Side-chain preferences of a nanobody modelled against a four-helix bundle protein

The target was a four-helix bundle protein from Anaerolineae, and the sequence used may represent one domain of it. The binding site spanned several helices and their adjoining loops, where nonpolar and aromatic side chains lay among many charged ones. All structures and outcomes reported here came from computational prediction, and none from experiment.

Target sequence: MAKGDELEDRLIDFAVAVLDLCDKLPPTAAGRHVEDQLLRSGTAPAPHYSEARSAESKRDFVHKLRLALKEMNESKVWLKIVVRRNMAPVDEASALLTESQELARILYASIQTTQGRRPNSSDH

Starting nanobody (VHH) sequence: EVQLVESGGGLVQTGGSLRLSCTASGSISILFITGWYRQVPGTQYELVAGIVNDRVIIYEDSVKGRFTISRDNAKNTLYLQMNSLKPEDTGMYYCAGLILRTVSRSWGQGTQVTVSS

Structure prediction before any mutation:
Amino acid sequence: MAKGDELEDRLIDFAVAVLDLCDKLPPTAAGRHVEDQLLRSGTAPAPHYSEARSAESKRDFVHKLRLALKEMNESKVWLKIVVRRNMAPVDEASALLTESQELARILYASIQTTQGRRPNSSDH
Amino acid sequence: EVQLVESGGGLVQTGGSLRLSCTASGSISILFITGWYRQVPGTQYELVAGIVNDRVIIYEDSVKGRFTISRDNAKNTLYLQMNSLKPEDTGMYYCAGLILRTVSRSWGQGTQVTVSS
Repeated sequence: MAKGDELEDRLIDFAVAVLDLCDKLPPTAAGRHVEDQLLRSGTAPAPHYSEARSAESKRDFVHKLRLALKEMNESKVWLKIVVRRNMAPVDEASALLTESQELARILYASIQTTQGRRPNSSDH
Repeated sequence: EVQLVESGGGLVQTGGSLRLSCTASGSISILFITGWYRQVPGTQYELVAGIVNDRVIIYEDSVKGRFTISRDNAKNTLYLQMNSLKPEDTGMYYCAGLILRTVSRSWGQGTQVTVSS
């Protein structure tokens, strides 16, 4: 049996949580606009990372991770808007925002590690 | 937190071989990304070979077919078999990895590889 991929599973769970949150957005022009943007951005990181798992080079792997990170960073902005405008239950939206920040940190660190970007030695 | 210690570097002639070892202080299997990195003096670090999630193997183009990365989880050791060595492979080689859960990175102190012409 092939081993599971913890990051892929978290990105999929994030995508599912985005779908669930979007079902709770208001049926207004503003709600529909946020829904359209957040559905796209919040569901894109998982397939980008899944494609990275099939990468054939360091460059291709980093490229796919950068696409995932770009979409995750956009999702963070839309989730901040949702929280500030009270467009969905605050505890659910805030938890998803926190997860988006953590996933962005992981994607960024994965890119840096793959590229050989050694942390500043003064940090230790 | 995982500490990494490299060994196996040395001086070798062009066309020769070396095997690098990297021993982890804890379970190496907790590393999401683990790999070998090199620095030629005056340059940036580059990933030579890496293993992502114990499944995806990535090589720098210049070492494909010559270098083989492997991991022995029971011995908590990462290996780099380097064959057909060239003077351009000269540099300090580091073992490093990323722990996913804590988003923390660990680097070894390095082992010198010198390939004479």

Residues were numbered sequentially along each chain, without an antibody numbering scheme. Each mutant was made from the running best, initially the starting nanobody, and compared with it.

The first substitution, D54->Y in CDR2, left predicted affinity about where it had been. The aspartate had only grazed target K3, whereas the tyrosine packed against it. Nearby, binder N53 exchanged its hydrogen bond to target D5 for one to Y49. An aromatic ring can rest on the aliphatic stem of a lysine, but the rearrangement brought no evident net benefit and was not kept.

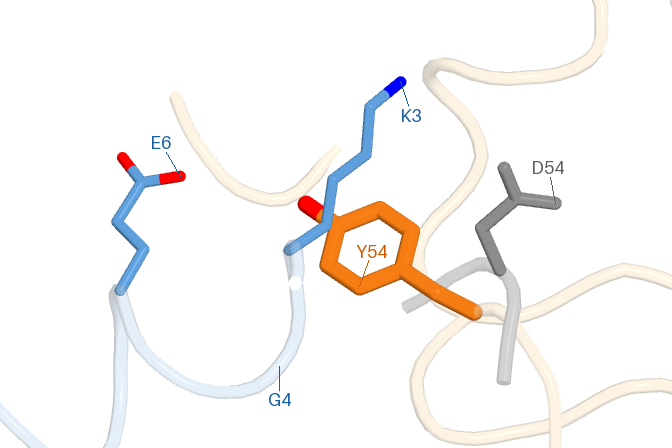
D54->Y near target K3, G4 and E6, with the old side chain in gray, the new one in orange and target residues in blue. Only one of the repeated predictions is pictured each time, with dashes for its possible hydrogen bonds; a bond that most other predictions lack is treated as absent in the text.

D54->E was evaluated at the same position, and this binder was predicted to bind about as strongly as the running best. The longer acid packed on target K3 and formed a salt bridge with it. Ion pairs at a protein surface compete with water and restrict flexible side chains, which may explain why this one added so little. The aspartate stayed.

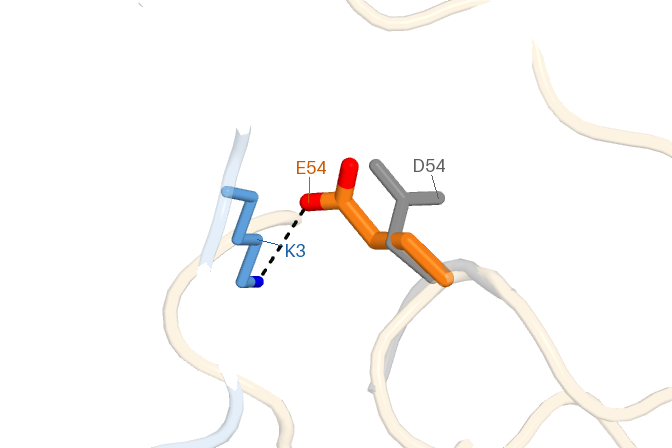
D54->E beside target K3.

Introduced into CDR3, V103->P lowered the predicted affinity. The valine had packed on target R105 and I106, and the proline kept these contacts while also reaching A109. Lost packing therefore did not account for the result. Proline restricts the backbone and lacks an amide hydrogen, so it may have disturbed the loop. It was discarded.

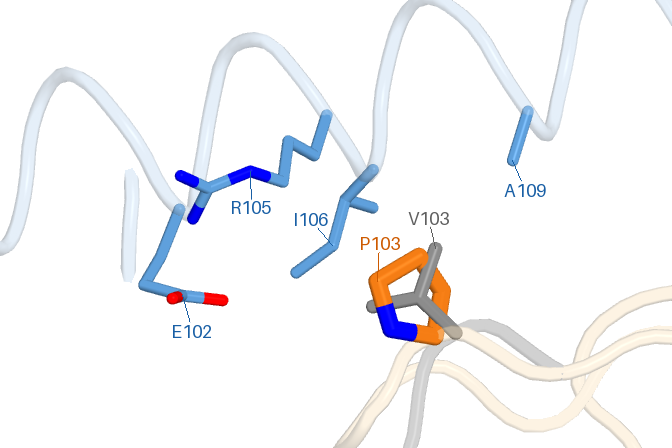
V103->P with target E102, R105, I106 and A109.

With R105->H, also in CDR3, the modelled binder gripped the target about as well as before. The arginine had hydrogen-bonded to the backbone of target R117 and packed on P119. The histidine still lay against P119, but hydrogen-bonded to T113 and packed on it as well. One polar contact seemed to stand in for the other, and the starting design remained the running best.

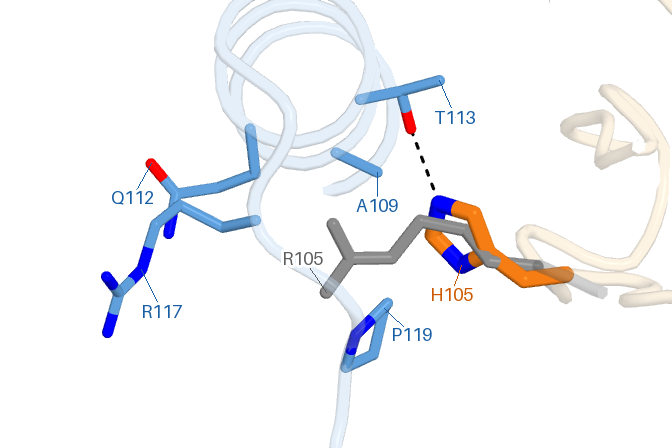
R105->H near target T113, R117 and P119.

The complex with the CDR1 mutant F32->L was predicted to be tighter than that of the running best. The phenylalanine had packed on target L7 and Y49, whereas the leucine packed on K3. Binder N53 meanwhile left target D5, hydrogen-bonded to Y49 and packed on both Y49 and F61. The smaller side chain may have preserved a nonpolar contact while giving CDR2 room to approach these aromatic residues. This mutant became the running best.

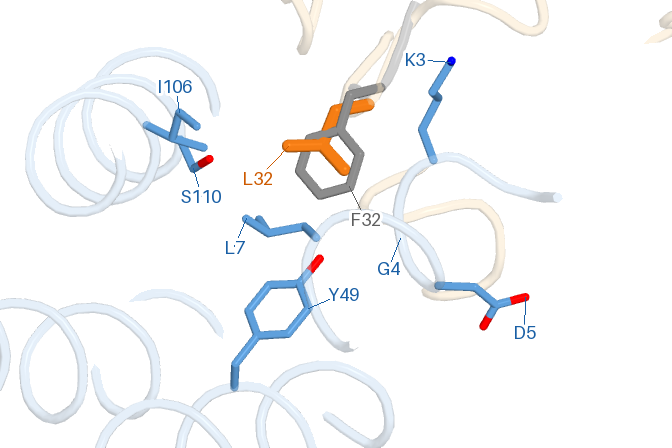
F32->L among target K3, L7, Y49 and I106.

Under L100->A in CDR3, predicted affinity fell sharply. The leucine had packed on target K3, E6, L7 and I106, spanning two helices, while the alanine scarcely reached I106. Binder L32 also lost its contact with K3. The truncation probably left a gap in a largely hydrophobic patch that a methyl group could not fill, and the leucine was retained.

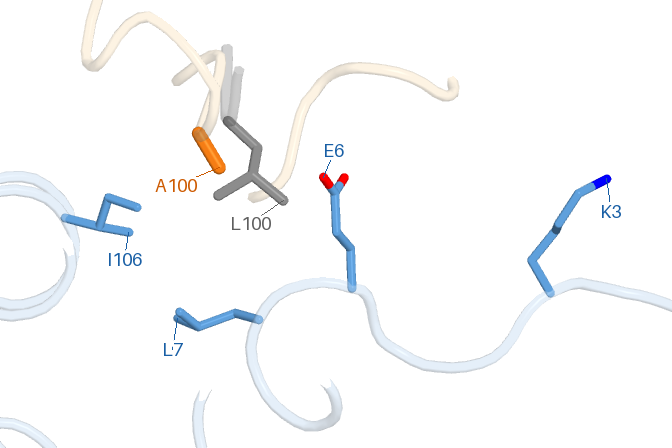
L100->A with target K3, E6, L7 and I106.

The substitution R101->Y, at the next CDR3 position, diminished predicted affinity relative to the running best. The arginine had made no consistent contact with the target, whereas the tyrosine packed on target K3 and hydrogen-bonded to E6. However, binder L100 no longer packed on target L7. The new surface contacts may have come at the expense of more valuable hydrophobic packing, and the tyrosine was not adopted.

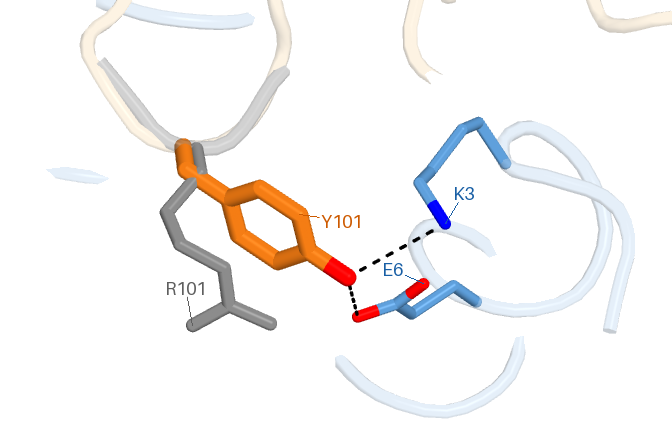
R101->Y beside target K3 and E6.

D54->R was evaluated next, and this binder was predicted to bind much more weakly than the running best. In the design carrying L32, the aspartate packed on target A2 and K3 and hydrogen-bonded to the backbone of K3 and G4. The arginine only brushed K3 and G4. A carboxylate suits the exposed amide groups at the start of a helix, while a positive side chain is poorly matched to them and to the nearby lysine. Charge could explain why arginine fared worse than tyrosine or glutamate, although those had been tested before D54 made these bonds. The aspartate was again kept.

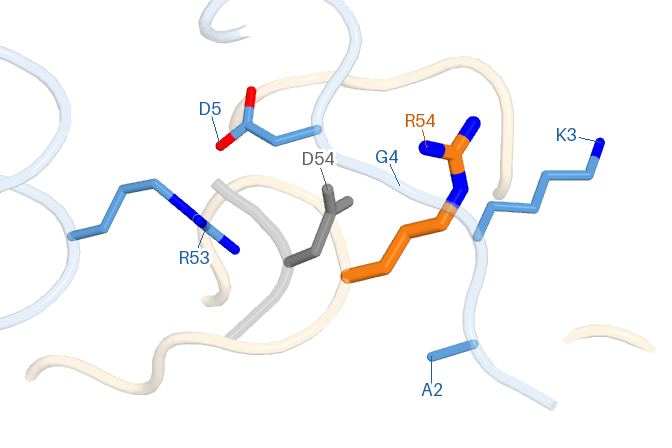
D54->R near target A2, K3, G4, D5 and R53.

Introduced into CDR2, R55->Y severely compromised the predicted affinity. The arginine had formed a salt bridge with target D5, despite lying close to the like-charged target R53. The tyrosine packed on K3 instead, and binder L32 lost its own contact there. Removing the ion pair and moving a bulky ring towards K3 plausibly outweighed any relief of repulsion, so the arginine stayed.

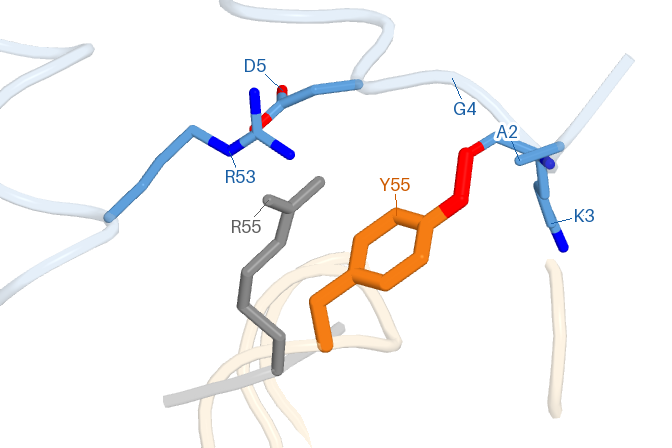
R55->Y with target K3, D5 and R53.

With L31->T in CDR1, the binder was predicted to grip the target far worse, and it could not be placed on the target with confidence. The leucine had made only marginal contact with target K3, so direct contacts did not explain the loss. A large hydrophobic residue here may have supported the shape of CDR1, although this remained conjecture without a reliable pose. The threonine was rejected.

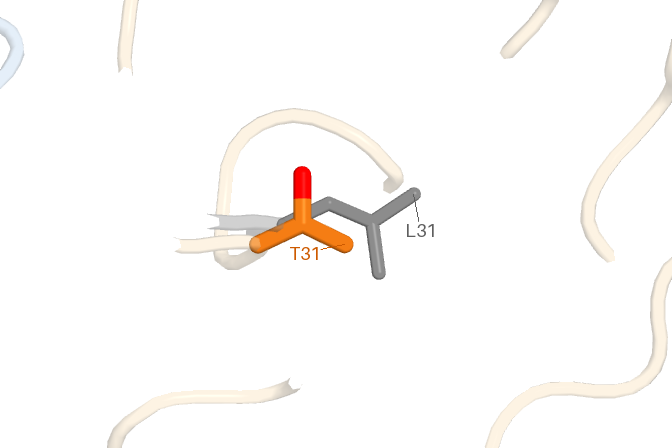
L31->T, with no target residue close enough to be drawn.

The complex with the CDR3 mutant T102->E was predicted to be less tight than that of the running best. The threonine had lightly touched target R105. The glutamate formed no salt bridge with that arginine, nor any other lasting contact with the target. The contacts offered little explanation for the decline, and the substitution was dropped.

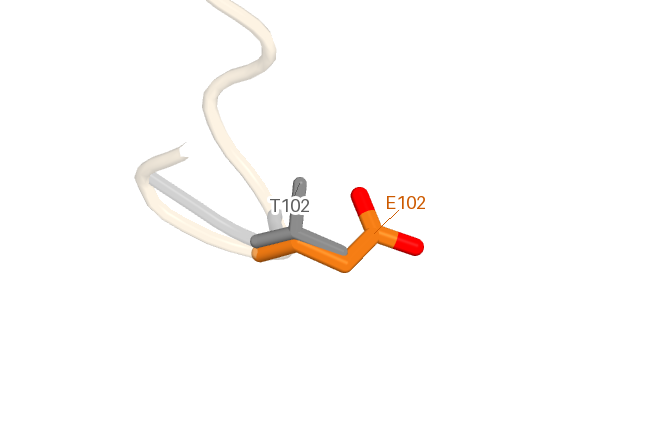
T102->E, with no target residue within drawing range.

Under the paired substitutions L31->F in CDR1 and R105->T in CDR3, predicted affinity rose. The phenylalanine made no stable target contact where the leucine had grazed K3. The threonine only skimmed target T113 and P119, giving up the arginine's hydrogen bonds to T113 and the R117 backbone. In the framework, however, binder Y45 gained packing on target G116, and binder L47 packed on target K58 and hydrogen-bonded to it through its own backbone. Binder L32 lost its packing on K3, and N53 its packing on Y49 and F61, as had also happened in several poorer mutants. The nanobody may have settled differently, favoring its framework contacts, but neither substitution could be credited individually. Both were carried forward in the new running best.

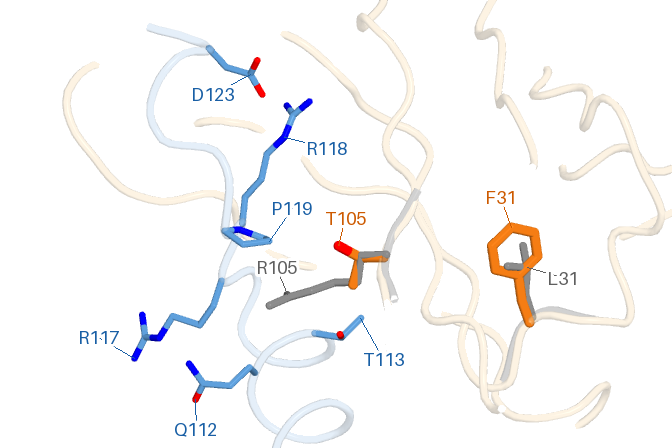
R105->T, made together with L31->F, near target T113, R117, R118 and P119.

The substitution N53->S in CDR2 greatly improved predicted affinity over the running best. The asparagine had by then returned to packing on target D5 and hydrogen-bonding to it. The serine instead hydrogen-bonded to target Y49 and R53 and packed on the latter. Its neighbors also benefited, as binder D54 gained packing on target A2 and a hydrogen bond to the K3 backbone, and binder L32 recovered its contact with K3. The compact hydroxyl side chain probably satisfied the polar groups here while letting the loop sit closer. This mutant became the running best.

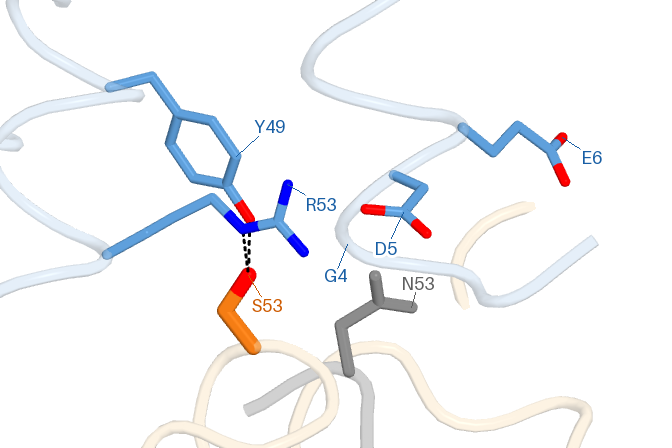
N53->S among target D5, Y49 and R53.

S29->R was evaluated in CDR1, and this binder was expected to bind about as strongly as the running best. Serine and arginine alike made only glancing contact with target K3. The position probably faced solvent, where added length and charge mattered little, and the serine was left in place.

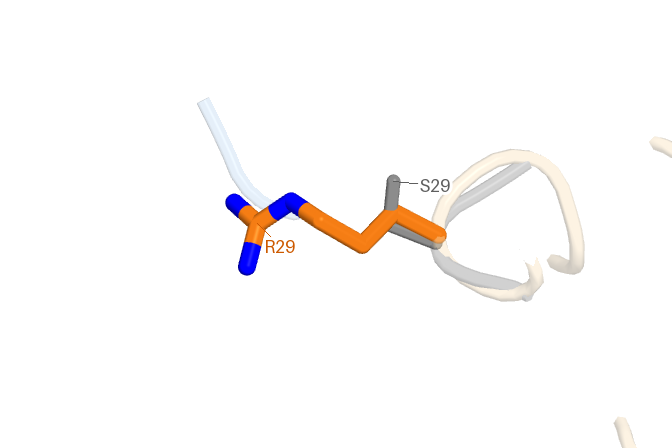
S29->R, with no target residue near enough to be shown.

Introduced together, V52->F in CDR2 and T105->R in CDR3 gave a much lower predicted affinity. The phenylalanine kept the valine's packing on target F61 and extended to T114. Where the threonine had made only slight contacts, the restored arginine hydrogen-bonded to the backbone of target R117 and packed on P119. Against these gains, binder L47 lost its backbone hydrogen bond to target K58, and binder D54 lost its packing on G4 and its bond to the D5 backbone. Either larger side chain might have pushed the nanobody out of position, and their effects could not be separated. Neither was kept.

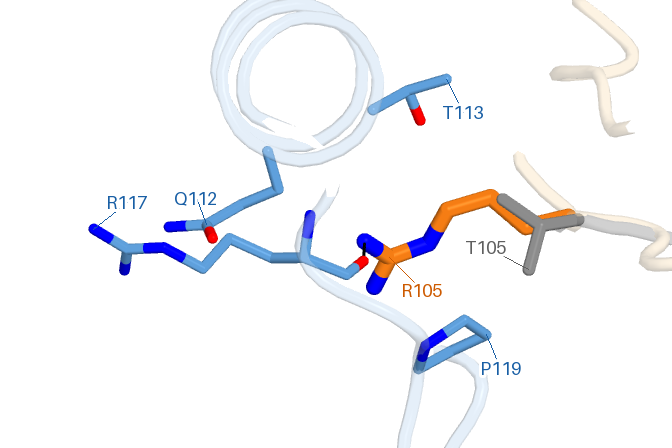
T105->R near target T113, R117 and P119.

The best design overall therefore carried L31->F, F32->L, N53->S and R105->T. It was predicted to bind far better than the starting nanobody, and its interface was modelled with confidence.

Final nanobody sequence: EVQLVESGGGLVQTGGSLRLSCTASGSISIFLITGWYRQVPGTQYELVAGIVSDRVIIYEDSVKGRFTISRDNAKNTLYLQMNSLKPEDTGMYYCAGLILRTVSTSWGQGTQVTVSS

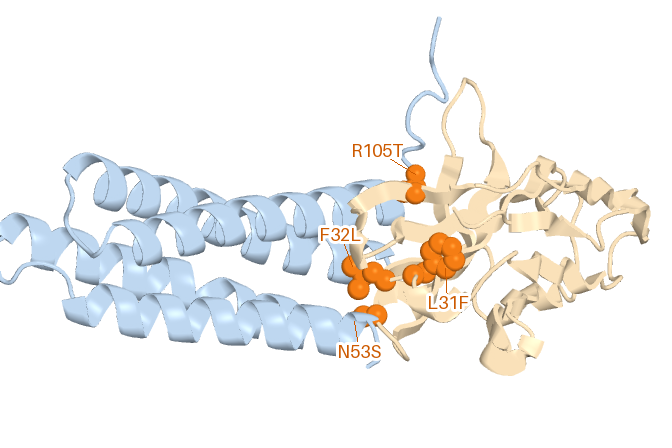
The whole final complex, with the target in pale blue, the binder in pale orange and the side chains that differ from the start as orange spheres.

Taken together, the predictions favored a binder with medium-sized aliphatic side chains against the target's helices. Binder L32 and L100 covered the patch around target K3, L7 and I106, while V103 lay on target R105 and I106, I33 and L98 on S110 and T113, and V52 on F61. In CDR2, the models preferred a small hydroxyl at position 53 for target Y49 and R53, an aspartate at 54 for the backbone of target K3 to D5 and a salt bridge with R53, and arginine over tyrosine at 55. A large hydrophobic residue appeared to suit position 31 despite its minimal contact, and position 105 did not need arginine. The framework also carried part of the interface, with binder Y37 on target T113, Y45 and W107 on R118, and L47 and E60 on K58, although these positions were never varied.

The predictions disfavored alanine at binder position 100, arginine at 54, threonine at 31, tyrosine at 101, glutamate at 102, proline at 103 and the combined enlargement of 52 and 105. Added bulk repeatedly created contacts without raising predicted affinity, and the models favored side chains that fitted the site while preserving their neighbors' interactions.